Designing a nanobody against a CheW-like domain

An arginine on a short helical stretch marks this site on a CheW-like domain-containing protein from Pseudomonadota. It offers a binder both a long side chain to lie against and a backbone to hydrogen-bond with. Every structure and outcome below is computed, and none has been confirmed by experiment.

Target sequence: MAQASPATRELKCLVLPMSGRALIVPNVAVAEIVTQQDVTQQSNAPDWLLGTGTWRGLEIPLIAFDRLCGERDAAPERTGRFVVMYGLEGEGAPPFYGVRIDALPRTETVDPQKLRPAEGSPHDSPLVAARASVGDRECLVPAFGRLGHELTRHIGRRA

Starting nanobody: QVQLQESGGGLVQPGGSLRLSCAASGSISSMNEVGWYRQPPGKQREWVATILLTGSLVYADSVKGRFAISRDNAKNTVYLQMNDLKPEDTAVYYCNAVEFFKQSWGQGTQVTVSS

The two are predicted to dock like this:
């Protein structure tokens, strides 16, 4: 096989607008964009875990990633926009979850080498893996593995 | 597809130290997350420590100050230095790496802390 060089590769992504910040995720991680998703709140859940919703016959967790980044919202949306993400593989892990968004996502092509920005603010969430510059704005890359684990810890039956 | 192999587990007395190693079959310098999880007997797997692509080192509260995560990109190896070990640290320790969305796990190494 030909040896790959350390060259730039394009990566198709979606920019997910949130309060205060934006996420950027690979297109392959996105299952669907939904605009009218009801949320059933869960007691004793962290404030970033809005609750659950029914999507295509499945009960999936719904989250506010902006709350993980220090942006707080006093009330979850009763209907609202979410991006349904494929979950990472794992025993007990939810196969899908929804991320609340403030506006419709925008498609971008990202250079993976630019996912290694300078060390960031000490206030960054441990669930942010990296940053990416898109135009003149900085977007956040979720720590998908850590996030999947946190969702597994809070989701599913406790009986 | 990265393959991960843990080593360095074993039996140790309370207060002792162990250093776990995780050898990767490919580059770890571009991984969004590399880290360690553990599964205590009869309990769910829990997160221990992670190196994020931002360079941040993050730890679970239960190990903060006692454990130190590091990596050697030239050797494609992640380390977990475990000091002041306690019986509750007994678990199978798993190495984990995430490349953007793709996740890899090792097979685990047993750490047992007992007198």
């Amino acid at each position: 096989m030909a040896q790959a060089s350390p060259a730039t590769r394009e990566l198709k992504c979606l920019v997910l607008p949130m309060s205060g910040r934006a996420l950027i995720v690979p297109n392959v991680a996105v299952a669907e964009i939904v605009t009218q998703q009801d949320v059933t709140q869960q007691s004793n859940a962290p404030d970033w875990l809005l609750g659950t919703g029914t999507w295509r016959g499945l009960e999936i967790p719904l989250i506010a990633f902006d709350r993980l980044c220090g942006e707080r919202d006093a009330a979850p949306e009763r209907t609202g926009r979410f991006v349904v993400m494929y979950g990472l593989e794992g025993e007990g892990a939810p196969p899908f979850y929804g991320v609340r968004i403030d506006a419709l996502p925008r498609t971008e092509t990202v250079d993976p080498q630019k996912l290694r920005p300078a060390e960031g603010s000490p206030h960054d969430s441990p669930l942010v893996a990296a940053r990416a510059s898109v135009g003149d704005r900085e977007c956040l890359v979720p720590a998908f593995g850590r996030l999947g684990h946190e969702l597994t810890r809070h989701i599913g039956r406790r009986a | 597809q990265v393959q991960l192999q843990e080593s360095g587990g074993g039996l140790v007395q309370p207060g002792g130290s162990l250093r776990l190693s995780c050898a990767a079959s490919g580059s770890i310098s571009s991984m969004n997350e590399v880290g360690w999880y553990r599964q205590p007997p009869g309990k769910q797997r829990e997160w221990v420590a992670t190196i994020l692509l931002t360079g941040s080192l993050v730890y679970a509260d239960s190990v903060k100050g006692r454990f130190a995560i590091s990596r050697d990109n030239a050797k494609n190896t992640v380390y977990l230095q475990m000091n002041d070990l306690k019986p509750e640290d007994t678990a199978v320790y798993y190495c984990n790496a995430v490349e953007f969305f793709k996740q890899s796990w090792g097979q685990g190494t047993q750490v047992t802390v007992s007198s």

Numbering runs sequentially along each chain, not by an antibody scheme, making that arginine R146. In the starting binder, E33 of CDR1 hydrogen-bonds to the backbone of target F144, G145 and R146, while framework Y37 and W47 lean on target H149. CDR2 lies along target P126, A129 and A130. In CDR3, F100 and F101 cover a largely nonpolar surface that includes target P26, Y86 and L88. Each candidate is made from the baseline, the best design so far.

1. E33W with L53F is likely a large setback. No reliable binding arrangement emerges, so the new contacts are unknown. Tryptophan cannot accept the glutamate's hydrogen bonds, and phenylalanine may crowd the leucine's place against target L115 and A130. Either mutation could be responsible, and the starting design remains the baseline.

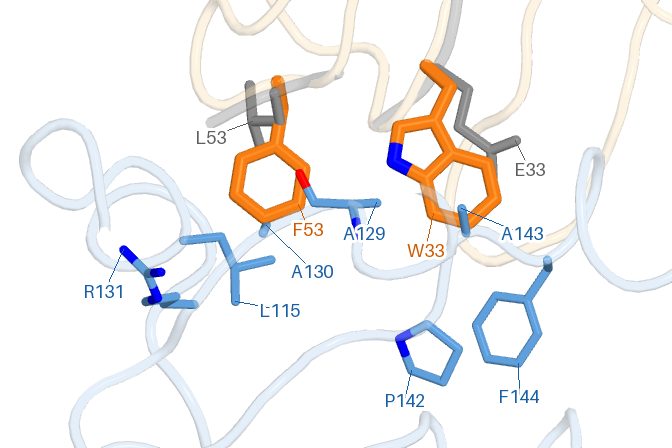
E33W and L53F near target L115, A130 and F144, with old side chains gray, new ones orange and target residues blue. Dashes in these pictures mark polar contacts in a single prediction; only those that persist from model to model count as bonds in the text.

2. For L52V with T54V, predicted affinity shows no real departure from the baseline. V52 keeps target A129 but lets go of P126. V54 trades a backbone hydrogen bond with target A129 for packing against L115, R116, P117 and A130 as the binder shifts. Gains and losses apparently cancel, and neither mutation is kept.

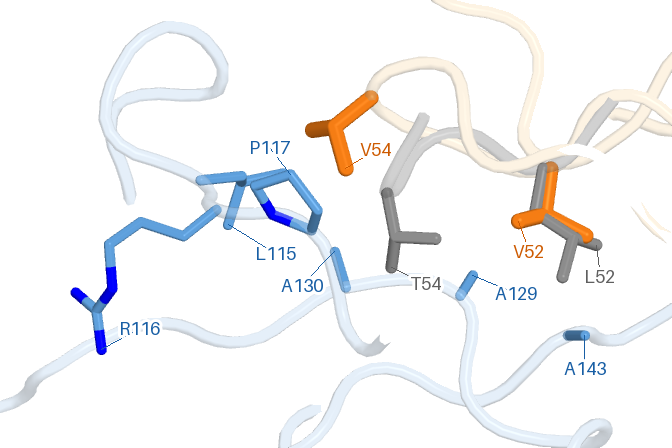
L52V and T54V beside target L115, R116, P117 and A129.

3. The binder with N32E is predicted to outbind the baseline. The asparagine only grazes the target, whereas glutamate rests against target L115 and A129. These partners are nonpolar, so its extra length may matter more than its charge. Binder V98 also picks up target L88. N32E joins the baseline.

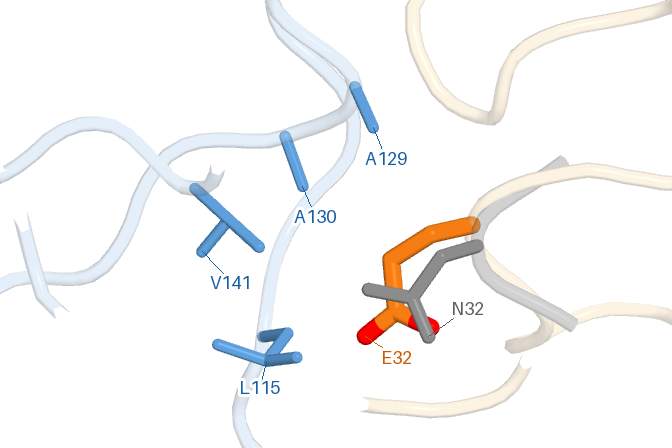
N32E among target L115, A129, A130 and V141.

4. As a variant of the baseline, E32W with E33G is expected to be a much weaker binder. The complex cannot be modelled with confidence. Glycine removes the carboxylate that holds the backbone of target F144 to R146, and tryptophan may be too bulky beside target L115 and A129. Their effects cannot be separated, and both are dropped.

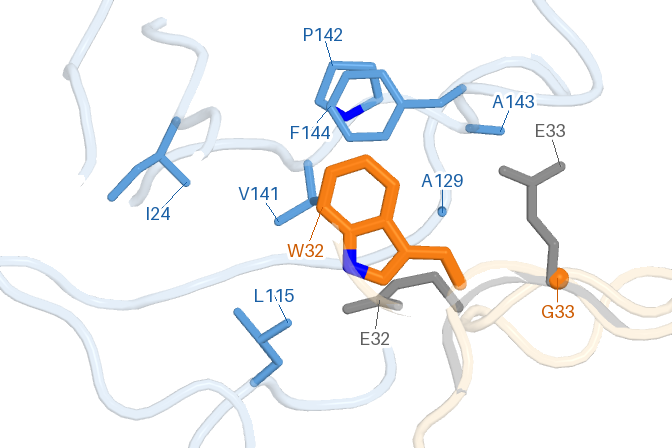
E32W and E33G near target L115, A129, A143 and F144.

5. L52F with L53V is likely a setback. F52 moves from target P126 to A129 and A143, while the shorter V53 gives up target R116 and A130 and finds no lasting partner. The binder shifts, separating its T50 from target R146. The new packing seems not to repay these losses, and the baseline stands.

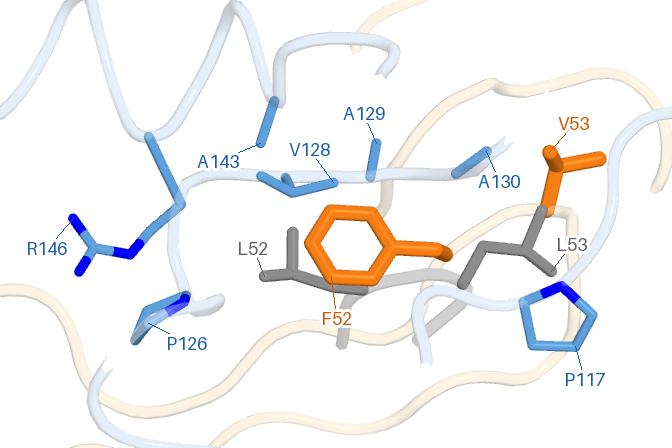
L52F and L53V with target P126, A129, A130 and A143.

6. For L52V with V98P, predicted affinity falls far below the baseline. The original residues touch target P126 and L88, respectively, and the mutant has no dependable placement. Since L52V is tolerated in candidate 2, suspicion falls on proline, which could distort the base of CDR3. Neither mutation is retained.

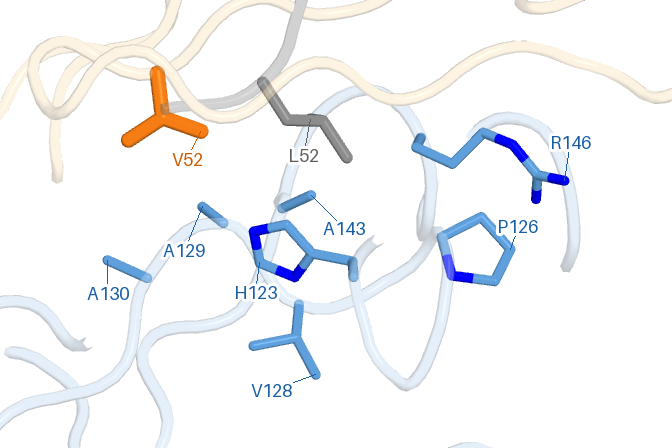
L52V near target P126, A129 and A143.

7. The binder with F101I is predicted to underperform the baseline by a wide margin. The ring spans target V28, A29, Y86, G87, L88 and F144, whereas isoleucine, in a shifted complex, makes only a backbone hydrogen bond with target E89. Lost nonpolar packing is the probable cost in this setting, and F101 stays.

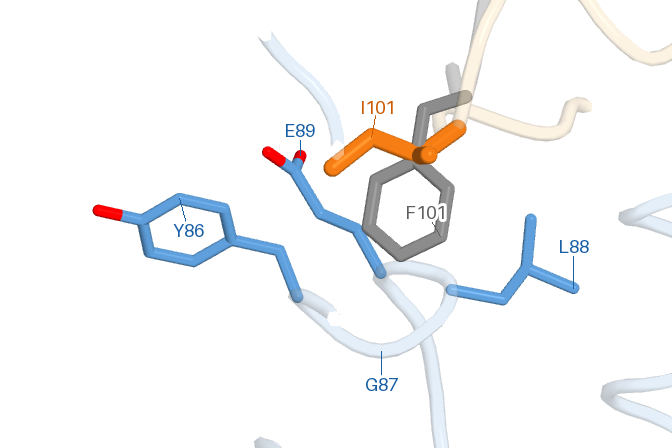
F101I beside target Y86, G87, L88 and E89.

8. As a variant of the baseline, T54L with F100W is expected to be a stronger binder. The binder repositions, and L54 exchanges the backbone bond with target A129 for packing along L115, R116 and P117. W100 keeps only target P26 from the phenylalanine's broad patch, while binder V98 gains target G145 and binder F101 bonds to the backbone of target E89. Neither mutation can be credited alone, and both enter the baseline.

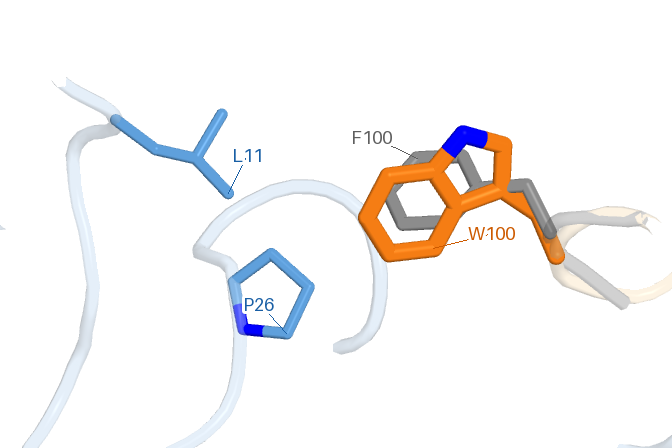
F100W with target L11 and P26.

9. L54I is likely a setback. Isoleucine leaves the target's L115 to P117 stretch for V128 to R131 and restores the backbone bond with A129. As the binder moves, it loses the recent contacts with target G145 and E89. The two side chains are equally large and similarly nonpolar, so the position of the branch probably matters. Leucine stays.

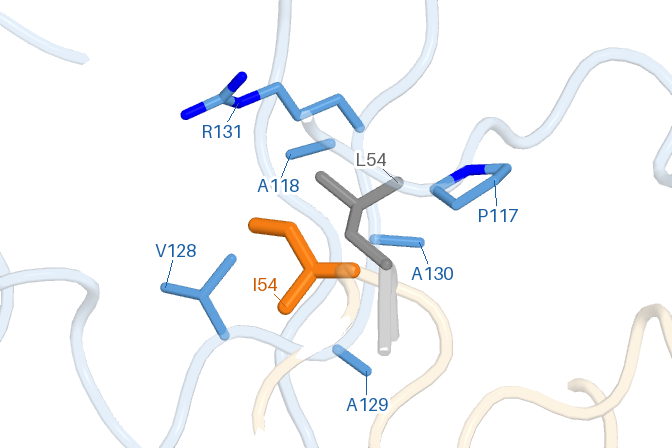
L54I near target P117, V128, A129 and R131.

10. For S56H with N96S, predicted affinity declines steeply from the baseline. Both original residues merely brush the target. H56 bonds to the backbone of target D124 and meets P126, while S96 has no stable partner. The accompanying shift pulls binder L54 off target L115 and R116, which may outweigh the histidine's gains. Both mutations are discarded.

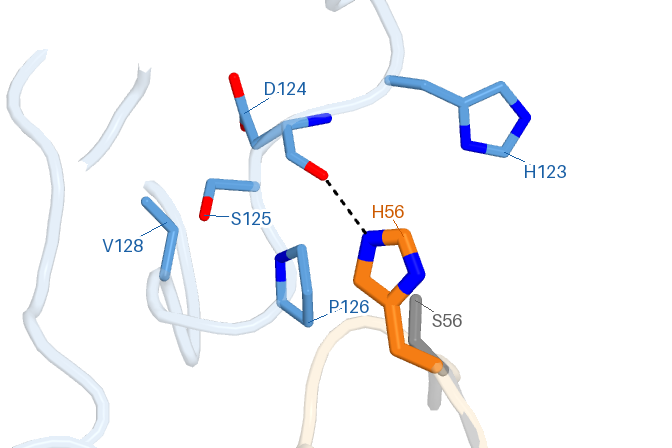
S56H beside target H123, D124, S125 and P126.

11. The binder with V98Q is predicted to fall far short of the baseline. Valine sits against target G145, where the lack of a side chain allows a close approach. Glutamine is longer and polar and plausibly fits badly there, although no trustworthy arrangement emerges to confirm this. V98 is kept.

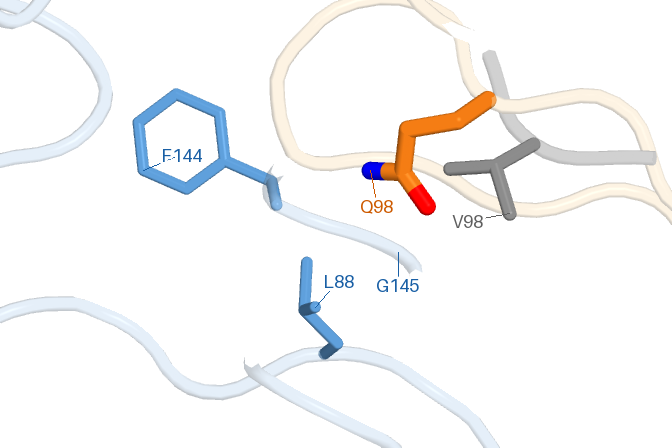
V98Q near target L88, F144 and G145.

12. As a variant of the baseline, S56K with F101I is expected to bind more strongly. Where serine hardly reaches, K56 hydrogen-bonds to the backbone of target A118, H123, S125 and V128, as suits an ammonium group among loop carbonyls. I101 keeps the backbone bond with target E89 and packs against Y86, G87 and E89 in place of A29 and F144. Candidate 7 suggests that lysine supplies the gain, but that comparison involves a different baseline. Both mutations are carried forward.

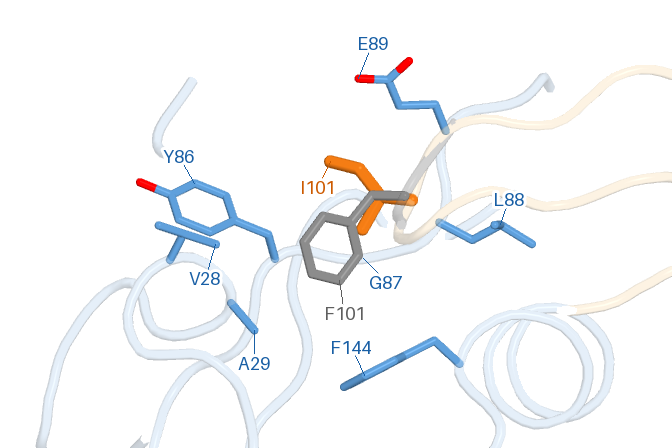
F101I with target A29, Y86, G87, E89 and F144.

13. T50S with K56D is likely a large setback. D56 touches target P117 but retains only the bond to A118 from the lysine's network. A short, negative side chain should suit a cluster of carbonyls poorly. S50 also nearly loses target R146, so the cost may be shared. The baseline is unchanged.

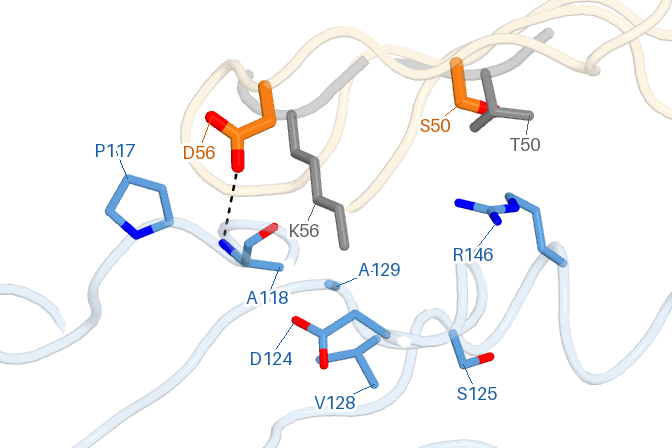
T50S and K56D near target P117, A118, S125 and R146.

14. For N96S with I101P, predicted affinity is about level with the baseline. S96 loses a hydrogen bond to target H149, and P101 keeps its backbone bond to target E89 while releasing Y86 and G87. Binder K56 loses part of its network too. New contacts, including binder W100 against target L88, may compensate. Neither mutation is adopted.

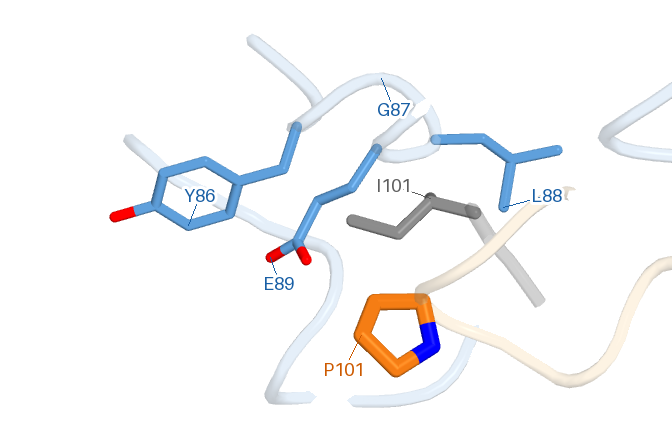
I101P beside target Y86, G87, L88 and E89.

15. The binder with L54T is predicted to be far weaker than the baseline. Threonine regains the backbone bond with target A129 but abandons L115, R116 and P117. The binder shifts, and its K56 loses the bond to target A118. This single reversion shows that leucine matters here, probably by helping to position the whole loop, and it is retained.

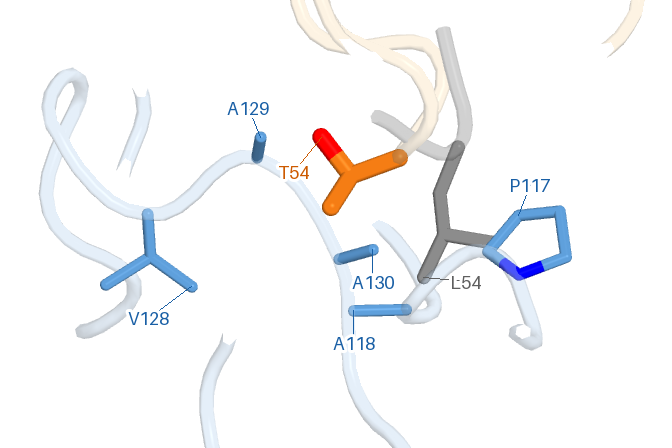
L54T near target P117, A118 and A129.

16. As a variant of the baseline, E33P with L52G is expected to bind much more weakly. No convincing complex is modelled. Proline cannot replace the glutamate's bonds to the target helix, and glycine removes the packing against target A129 and A143. Either could also disturb its own loop, and both are rejected.

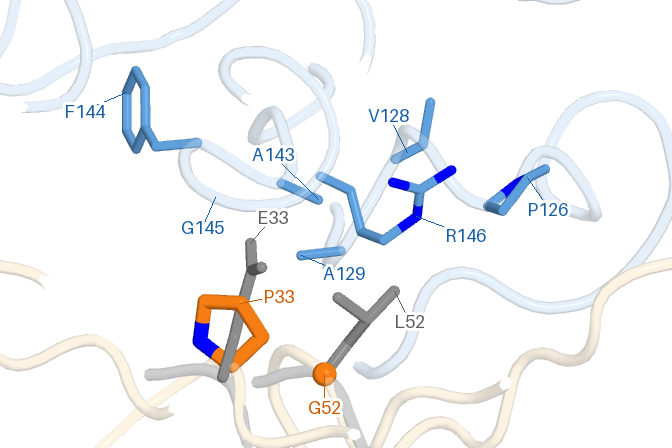
E33P and L52G near target A129, A143, F144 and R146.

The best design overall is candidate 12, which carries N32E, T54L, S56K, F100W and F101I. Its complex is modelled with confidence, and its predicted binding is far better than that of the starting nanobody.

Final sequence: QVQLQESGGGLVQPGGSLRLSCAASGSISSMEEVGWYRQPPGKQREWVATILLLGKLVYADSVKGRFAISRDNAKNTVYLQMNDLKPEDTAVYYCNAVEWIKQSWGQGTQVTVSS

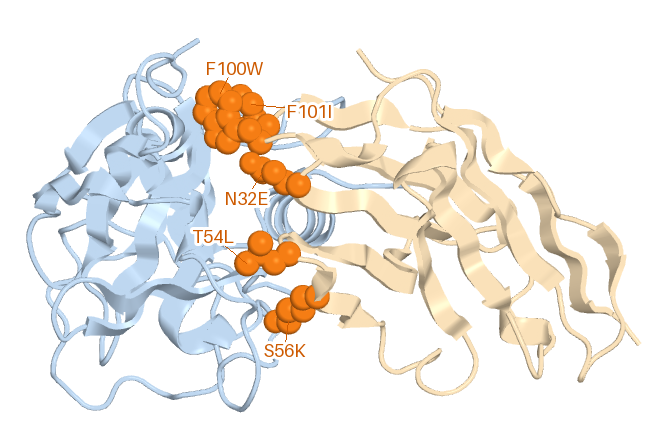
The final complex, with the target pale blue, the binder pale orange and side chains that differ from the start as orange spheres.

Against this target, the predictions favor charged side chains that engage exposed backbone. Binder E33 holds the helix at target F144 to R146, and binder K56 reaches into the loop between target A118 and V128. Every candidate that replaces either fares much worse, though always alongside a second mutation. Glutamate is also preferred to asparagine at binder position 32, although it is not a main contact in the final complex.

Around these anchors, the predictions favor nonpolar side chains of particular shapes: leucine at binder position 54 against target L115 to P117, a compact valine at 98 against target G145, and an aliphatic residue at 52 near target A129. Binder Y37, W47, T50 and W105 cover target R146 and H149. At binder positions 100 and 101, tryptophan and isoleucine serve together, but the best choice at 101 appears to depend on the rest of the design. The changes to avoid are isoleucine or threonine in place of L54, glutamine and probably proline at 98, a short acid at 56, and any loss of the carboxylate at 33.